Recognition of phage tail assembly chaperone G by a helical minibinder

The site on phage tail assembly chaperone G from Bacillaceae posed a mixed chemical problem. A binder had to cover nonpolar side chains on the target's helices while satisfying an adjoining loop, whose backbone and polar groups would give up water on burial.

Target sequence: MKIVFKNVEQVDGEIKVNEKVFTIPHANAKHYRQLLKFDETIDYSNMGVEEHDELVGFVCDVFQNQFTIDEFYEGIPAHETVGTLINVFAFVRTGKTPEQLMADQEEEKEKNA

Starting minibinder, 79 residues: QQSYEESFRFLISIAGFLLQKYYPDEDELSEEQLRFLREEMNVVYEEYGYPYIDEDDIEDAIEEVRERRRRRRRRRRRQ

In silico complex, binder last:
Amino acid sequence: MKIVFKNVEQVDGEIKVNEKVFTIPHANAKHYRQLLKFDETIDYSNMGVEEHDELVGFVCDVFQNQFTIDEFYEGIPAHETVGTLINVFAFVRTGKTPEQLMADQEEEKEKNA
Amino acid sequence: QQSYEESFRFLISIAGFLLQKYYPDEDELSEEQLRFLREEMNVVYEEYGYPYIDEDDIEDAIEEVRERRRRRRRRRRRQ
Repeated sequence: MKIVFKNVEQVDGEIKVNEKVFTIPHANAKHYRQLLKFDETIDYSNMGVEEHDELVGFVCDVFQNQFTIDEFYEGIPAHETVGTLINVFAFVRTGKTPEQLMADQEEEKEKNA
Repeated sequence: QQSYEESFRFLISIAGFLLQKYYPDEDELSEEQLRFLREEMNVVYEEYGYPYIDEDDIEDAIEEVRERRRRRRRRRRRQ
């Protein structure tokens, strides 16, 4: 799984975007266990800053703390935040990226066709 | 069986995220808004390959999340 941070900087009056890529080969059972606790305790439809920070902290843990919570909030575009959390949740639940899941679906359709 | 319960918990999380994203302040949703949520959840669900969850399960997840939101908002108004 990978996550891409897109930091905006101003250099000599120009706006520039710097990309930084982080990867992780798999999540651990401890991350799956933590996700089950979130399912019991967090109302995903009504999260405040504390709940959001908790989920972002979880993302940091899944990525072996290659980045901090603040670095996540600075690096992930605001409109990509929900999709990023969903991708990490799916990765922790299945062990597969969206690309791998889509590839598996195509293979299953061909077997059944 | 375990796979189905995990899939439903995932649907609950997706419904929650999308409801907050698109309708953070709405207590009630129109039929058009509900159709939009169901379609968005189908797109997300297909992307992640949780096959054979049916549309009733998607609707049940949305309703569960909406009911949780109504309960919390009722308590706030009473305080």

At the outset, binder helix 1 placed F17 among the target's hydrophobic residues, helix 2 laid Y48 against target I86, N87 and A90, and helix 3 reached the target loop spanning I42 to M47. All structures and binding effects described here were computed, and none was measured. Each round was compared with the working design, the best obtained up to that point.

Round 1. Y45K changed a binder helix 2 residue with no lasting target contact, and R72T removed a helix 3 salt bridge to target D43. The pair was predicted to strengthen binding and became the working design. T72 hydrogen-bonded to D43 and touched target N46, binder R69 settled against target S45, and K45 grazed target Q105. A short hydroxyl side chain may have fitted the loop more closely, though neither substitution was tested alone.

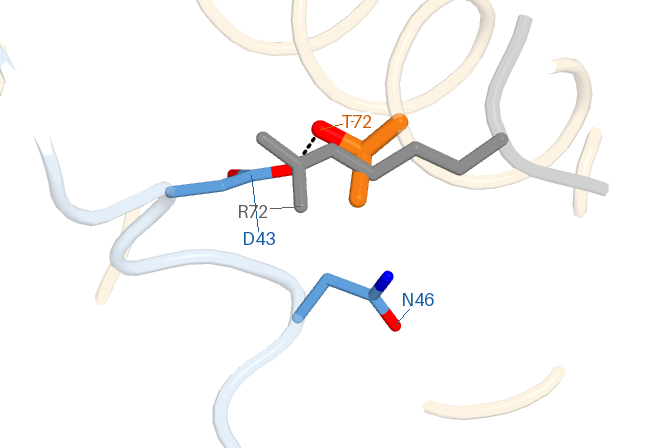
R72T beside target D43 and N46, with the old side chain gray, the new one orange and target residues blue. Throughout, dashed lines are the polar contacts of just the one model drawn; the discussion ignores those that don't recur across predictions.

Round 2. E6Q neutralized a helix 1 glutamate that hydrogen-bonded to target Y32 and paired with target R93, while V65Y enlarged a helix 3 residue brushing target S45. The variant scored far below the working design, and no reliable bound arrangement emerged. Tyrosine may have crowded the loop or the binder's own helices, but no contacts were available to check this.

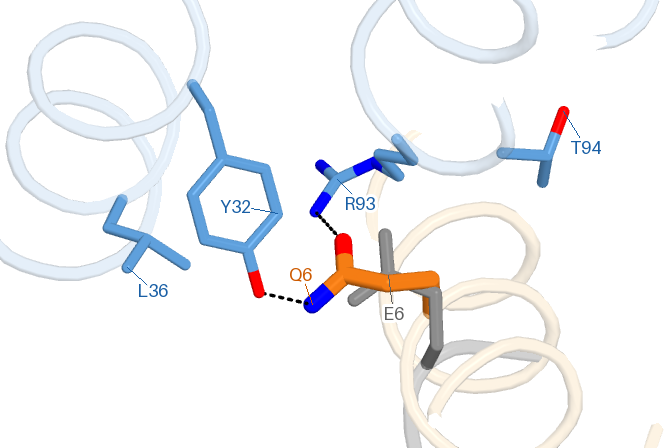
E6Q with target Y32, L36, R93 and T94.

Round 3. F10V, S13V and F17Y altered helix 1, and E46T removed a helix 2 salt bridge to target K109. F10 had touched target I86, A90 and R93; S13, target Y44 and F89; and F17, a pocket of target Y44, M47, L55, V82, L85, I86 and F89. Predicted binding weakened greatly. Y17 met only M47, V82 and target H52, V10 retained only A90, V13 kept serine's partners, and T46 grazed target Q105. The cost of burying a hydroxyl plausibly displaced the ring, although the other changes could have contributed.

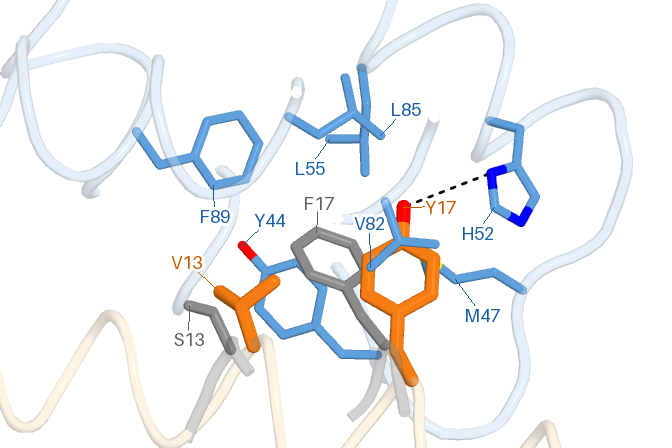
F17Y and S13V with target Y44, M47, H52, V82 and F89.

Round 4. E6Q, at the contact with target Y32 and R93, was combined with R9A, which shortened a helix 1 arginine resting on target L36 near the like charge of R93. The ranking hardly moved, and the working design stayed. Q6 kept the Y32 hydrogen bond, A9 skimmed target D39 and R93, and binder I14 left target I86. The salt bridge seemed dispensable, unless reduced repulsion offset its loss.

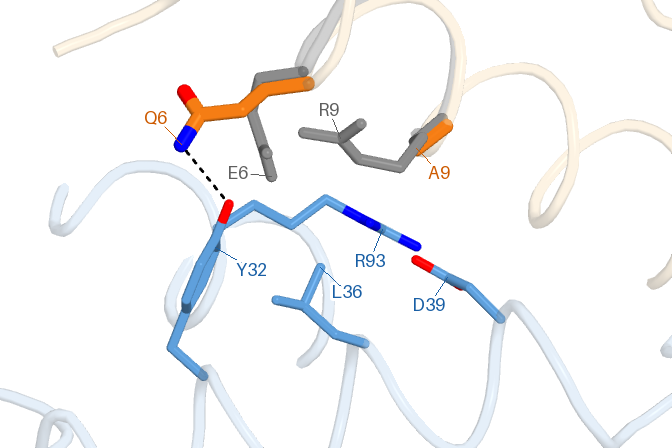
E6Q and R9A with target Y32, L36, D39 and R93.

Round 5. L19H replaced a helix 1 leucine lying against target S45, and R73N a helix 3 arginine grazing target N46. This variant ranked lower. H19 still met S45, whereas N73 had no persistent partner. Lost reach or poorer helix formation may have been responsible, as the contacts changed little.

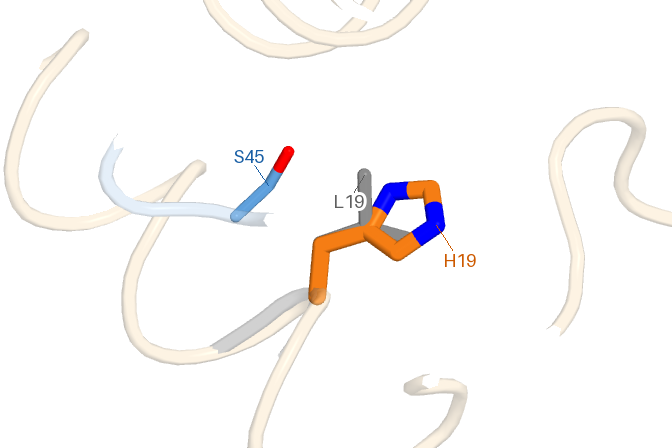
L19H beside target S45.

Round 6. In helix 1, I14F enlarged a residue touching target I86, and G16P replaced a glycine lightly contacting target Y44 and S45. The pair was predicted to weaken binding severely, and the binder could not be placed with confidence. Proline lacks the amide hydrogen that a helix needs and probably distorted this one, though phenylalanine might also have crowded the interface.

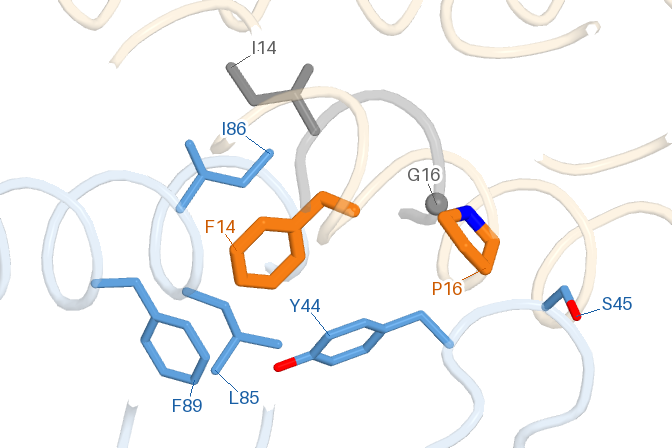
I14F and G16P with target Y44, S45 and I86.

Round 7. E6I and Q20M in helix 1 accompanied R68A and R69I in helix 3. E6 had engaged target Y32 and R93, while Q20, R68 and R69 had hydrogen-bonded to the target backbone at M47, D39 and S45, respectively. The combination ranked far lower, with no dependable model of the complex. None of the new side chains could supply those bonds, which likely left the loop region without polar partners.

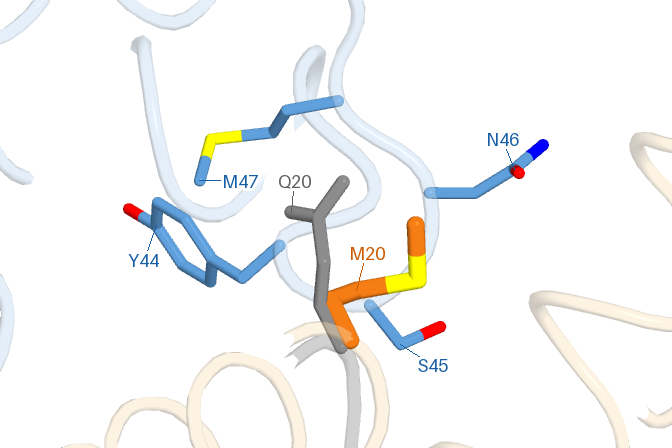
Q20M, overlaid on the earlier design's pose, with target Y44, S45, N46 and M47.

Round 8. E6Q again altered the partner of target Y32 and R93, now with E47A in helix 2, at the fringe of target P98 and M102. The variant scored about level with the working design and was not retained. Q6 held the Y32 hydrogen bond, A47 brushed target L101 and M102, and binder I14 lost target I86. This repeated tolerance of E6Q pointed to V65Y as the likelier liability in round 2.

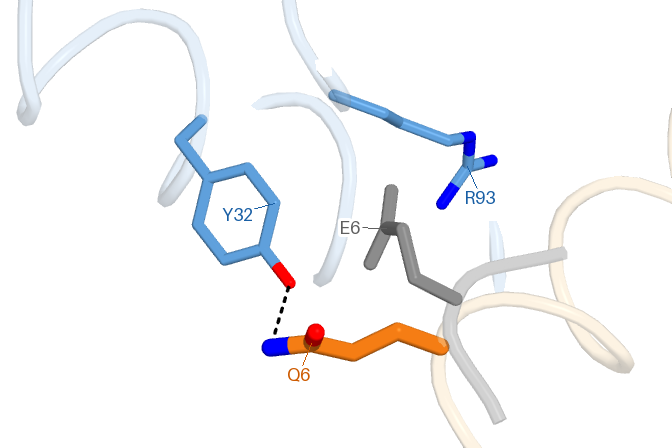
E6Q beside target Y32 and R93.

Round 9. F17Y added a hydroxyl to the ring in the target's hydrophobic pocket. R76K changed a helix 3 arginine that bonded to the backbone of target N46 and formed a salt bridge with target E51. Modelled binding fell sharply, leaving the binder's position uncertain. Together with round 3, this suggested that the pocket disfavored a polar ring tip, although lysine may also have been a poor stand-in for arginine.

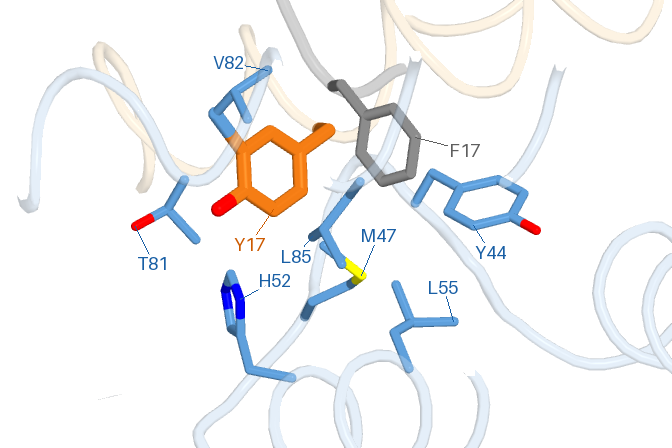
F17Y with target Y44, M47, H52, L55, V82 and L85.

Round 10. E6W put a large ring at the contact with target Y32 and R93, and Y50H changed a binder loop residue resting on target T94. Predicted binding was essentially unchanged, and neither was kept. W6 lay against R93 and T94 and hydrogen-bonded to the R93 backbone, while H50 grazed target Q105. The new contacts may simply have balanced the old.

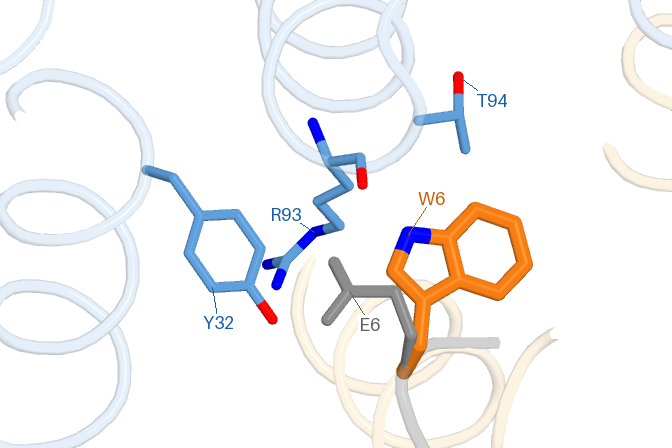
E6W with target Y32, R93 and T94.

Round 11. Q20E and R69H changed two partners of the target loop: Q20 had lain along S45, N46 and M47, and R69 had hydrogen-bonded to the backbone and side chain of S45. The result scored far below the working design and gave no trustworthy complex. Histidine was perhaps too short to keep those bonds, and burying a glutamate could have added a penalty.

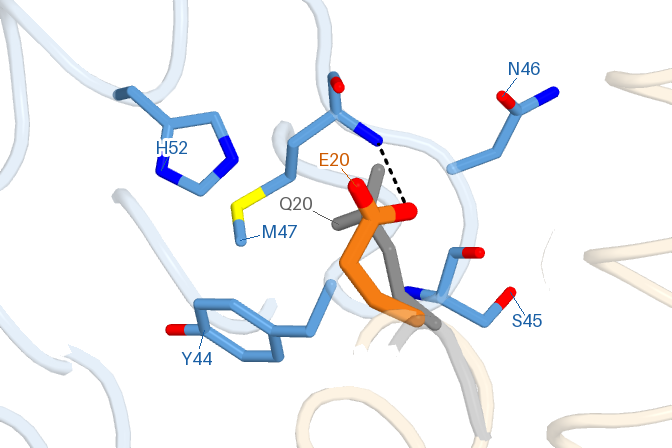
Q20E with target S45, N46, M47 and H52.

Round 12. F10M replaced the helix 1 ring against target I86, A90 and R93, and R69Y the arginine holding target S45. A large loss of binding was predicted, with no well-defined placement. Rounds 7, 11 and 12 all removed R69, which implicated its hydrogen bonds without isolating them.

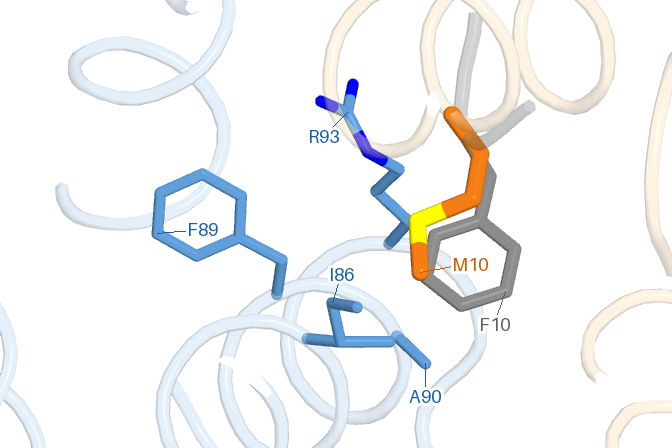
F10M with target I86, F89, A90 and R93.

Round 13. Y48I removed the helix 2 ring covering target I86, N87, A90 and P98, while R68H changed an arginine contacting target D43 and the D39 backbone. The pair ranked lower. I48 made only glancing contacts, and H68 kept D43 but lost the backbone bond. Binder V44 gained target I86, but R69 and T72 loosened their hold on the loop. Both replacements probably lacked the reach of the originals.

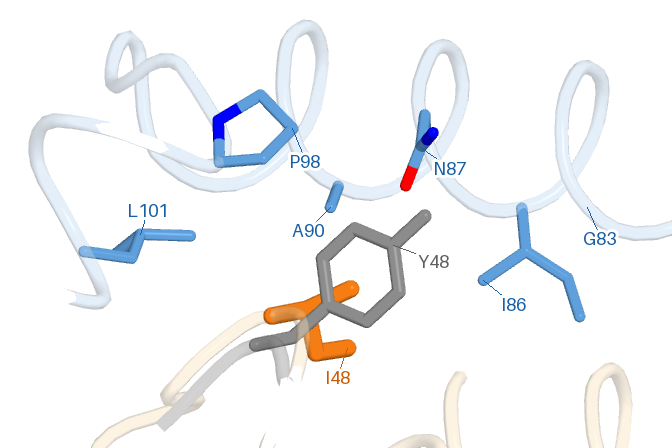
Y48I with target I86, N87, A90, P98 and L101.

Round 14. E46R and E47R reversed two charges in helix 2, where E46 had paired with target K109 and E47 had skimmed target P98 and M102. The variant scored above the working design and replaced it. Both arginines lightly touched M102, and R47 also P98, so direct contacts did not explain the gain. Longer-range attraction to the target's acid-rich C-terminal stretch was one possibility.

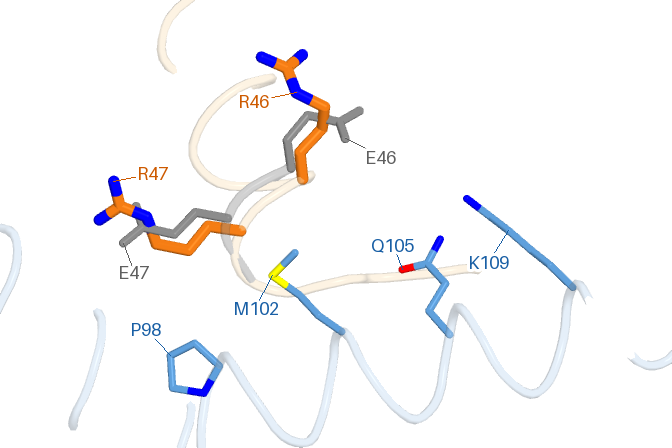
E46R and E47R with target P98, M102, Q105 and K109.

Round 15. F10A and Q20F in helix 1 came with G49Y and Y52L in the loop after helix 2. F10 had covered target I86, A90 and R93, Q20 had bonded to the target M47 backbone, G49 had grazed target L101, M102 and Q105, and Y52 had no stable partner. The set was predicted to strengthen binding and was carried forward. F20 spread over target S45, M47, H52 and V82, Y49 leaned on Q105, A10 kept R93, and L52 remained unengaged. Binder S13 left target F89 and hydrogen-bonded to R93, while binder G16 formed a backbone bond with S45. Added aromatic contact may have outweighed the losses, but the credit could not be divided.

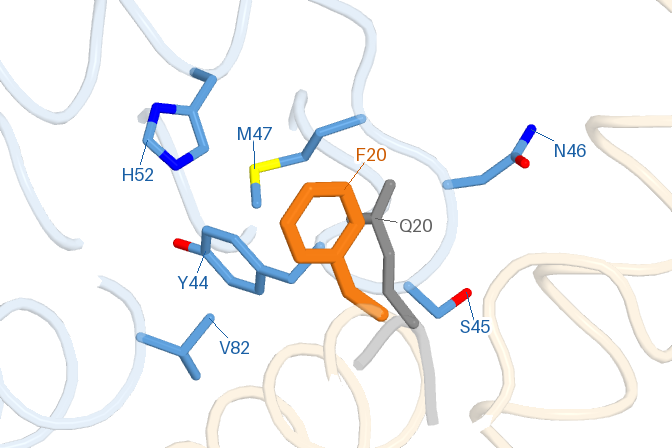
Q20F with target S45, M47, H52 and V82.

Round 16. F17L put a smaller side chain in the hydrophobic pocket, and R73N replaced an arginine that by now hydrogen-bonded to target N46. The variant ranked below the working design. L17 retained target Y44, L85, I86 and F89 but lost M47, L55 and V82, and N73 scarcely reached N46. Binder L18 gained I86, while R69 lost a bond to target S45. As R73N had also featured in round 5, a looser hold on the loop was a plausible cause.

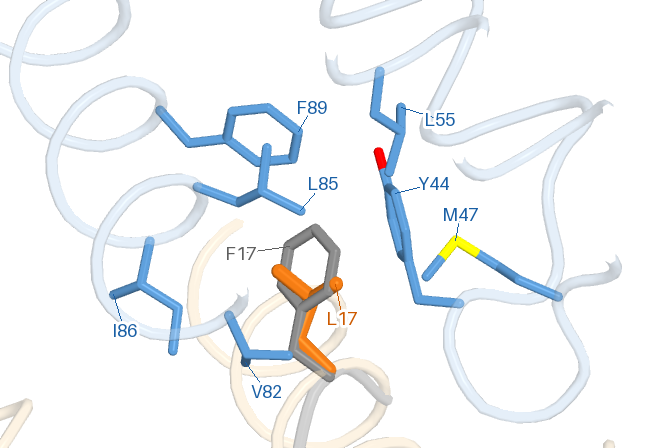
F17L with target Y44, M47, L55, V82, L85, I86 and F89.

Round 17. The pocket substitution F17L was next paired with D27L, at a binder loop position without steady target contact. Computed binding weakened drastically, and the complex could not be reliably modelled. Aspartate often stabilizes turns, so its loss may have disturbed the binder's fold, though no contacts confirmed this.

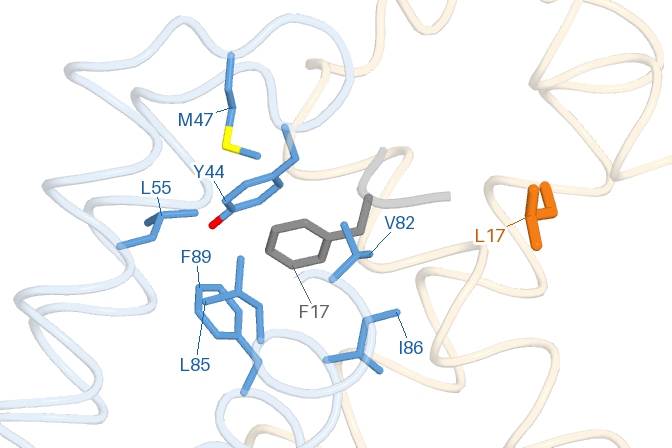
F17L, overlaid on the earlier design's pose, with target Y44, M47, I86 and F89.

Round 18. S13A removed a hydroxyl from a helix 1 residue that touched target Y44 and hydrogen-bonded to target R93. V44A trimmed a binder helix 2 residue just reaching target I86. The pair ranked higher and became the working design. A13 kept Y44, A44 had no lasting contact, and the backbone bond from binder G16 to target S45 disappeared. These losses did not account for the gain, which may have reflected alanine's preference for helices.

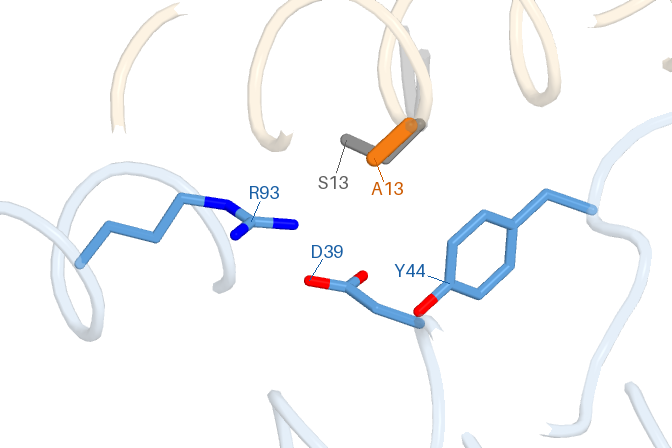
S13A with target D39, Y44 and R93.

Round 19. F17L again replaced the ring in the pocket, alongside D60E at a helix 3 position with no regular target partner. The variant scored about the same, and the working design stood. L17 touched only target Y44, I86 and F89, but binder R9 gained target L36 and D39, and G16 regained its bond to target S45. Leucine thus appeared tolerable in this setting, perhaps through compensation elsewhere.

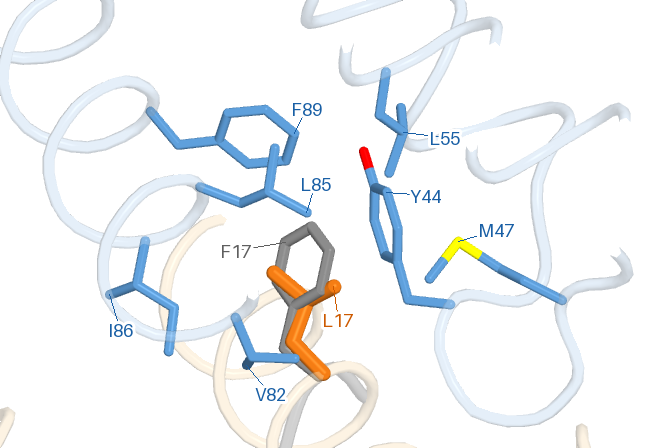
F17L among target Y44, M47, L55, V82, L85, I86 and F89.

The best design overall was that of round 18, which ranked far above the start and had a confidently predicted interface. It carried F10A, S13A, Q20F, V44A, Y45K, E46R, E47R, G49Y, Y52L and R72T.

Final sequence: QQSYEESFRALIAIAGFLLFKYYPDEDELSEEQLRFLREEMNVAKRRYYYPLIDEDDIEDAIEEVRERRRRTRRRRRRQ

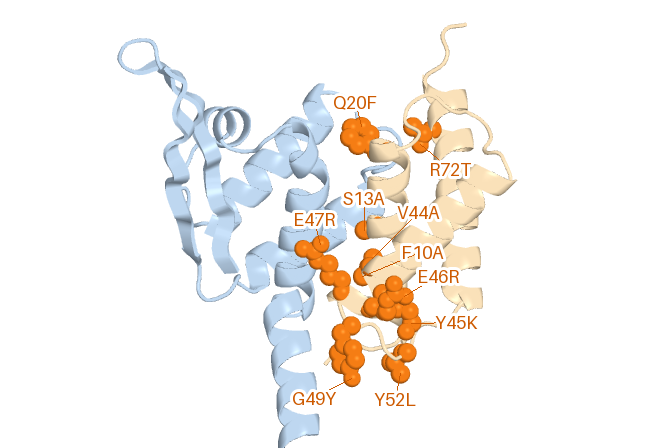
The final complex, with the target pale blue, the binder pale orange and side chains that differ from the start as orange spheres.

For this target, the predictions favored an aromatic center bordered by hydrogen-bond donors. Binder F17 filled the hydrophobic pocket, F20 extended the cover over target M47, H52 and V82, and Y48 spanned target I86 to P98, with Y49 alongside. Around the target loop, the preferred designs kept long arginines at binder positions 68, 69, 73 and 76, largely bonding to backbone, and a short threonine at 72. They also carried alanines at 10, 13 and 44 and positive charges at 45 to 47, all introduced in combinations, whereas position 6 accepted quite different side chains.

The predictions argued against tyrosine at binder position 17, and leucine there was at best neutral. With the caution that no substitution was tested alone, they also disfavored replacing those four arginines, shrinking Y48, placing proline in helix 1, adding bulk at 65, or exchanging the loop residue D27 for leucine.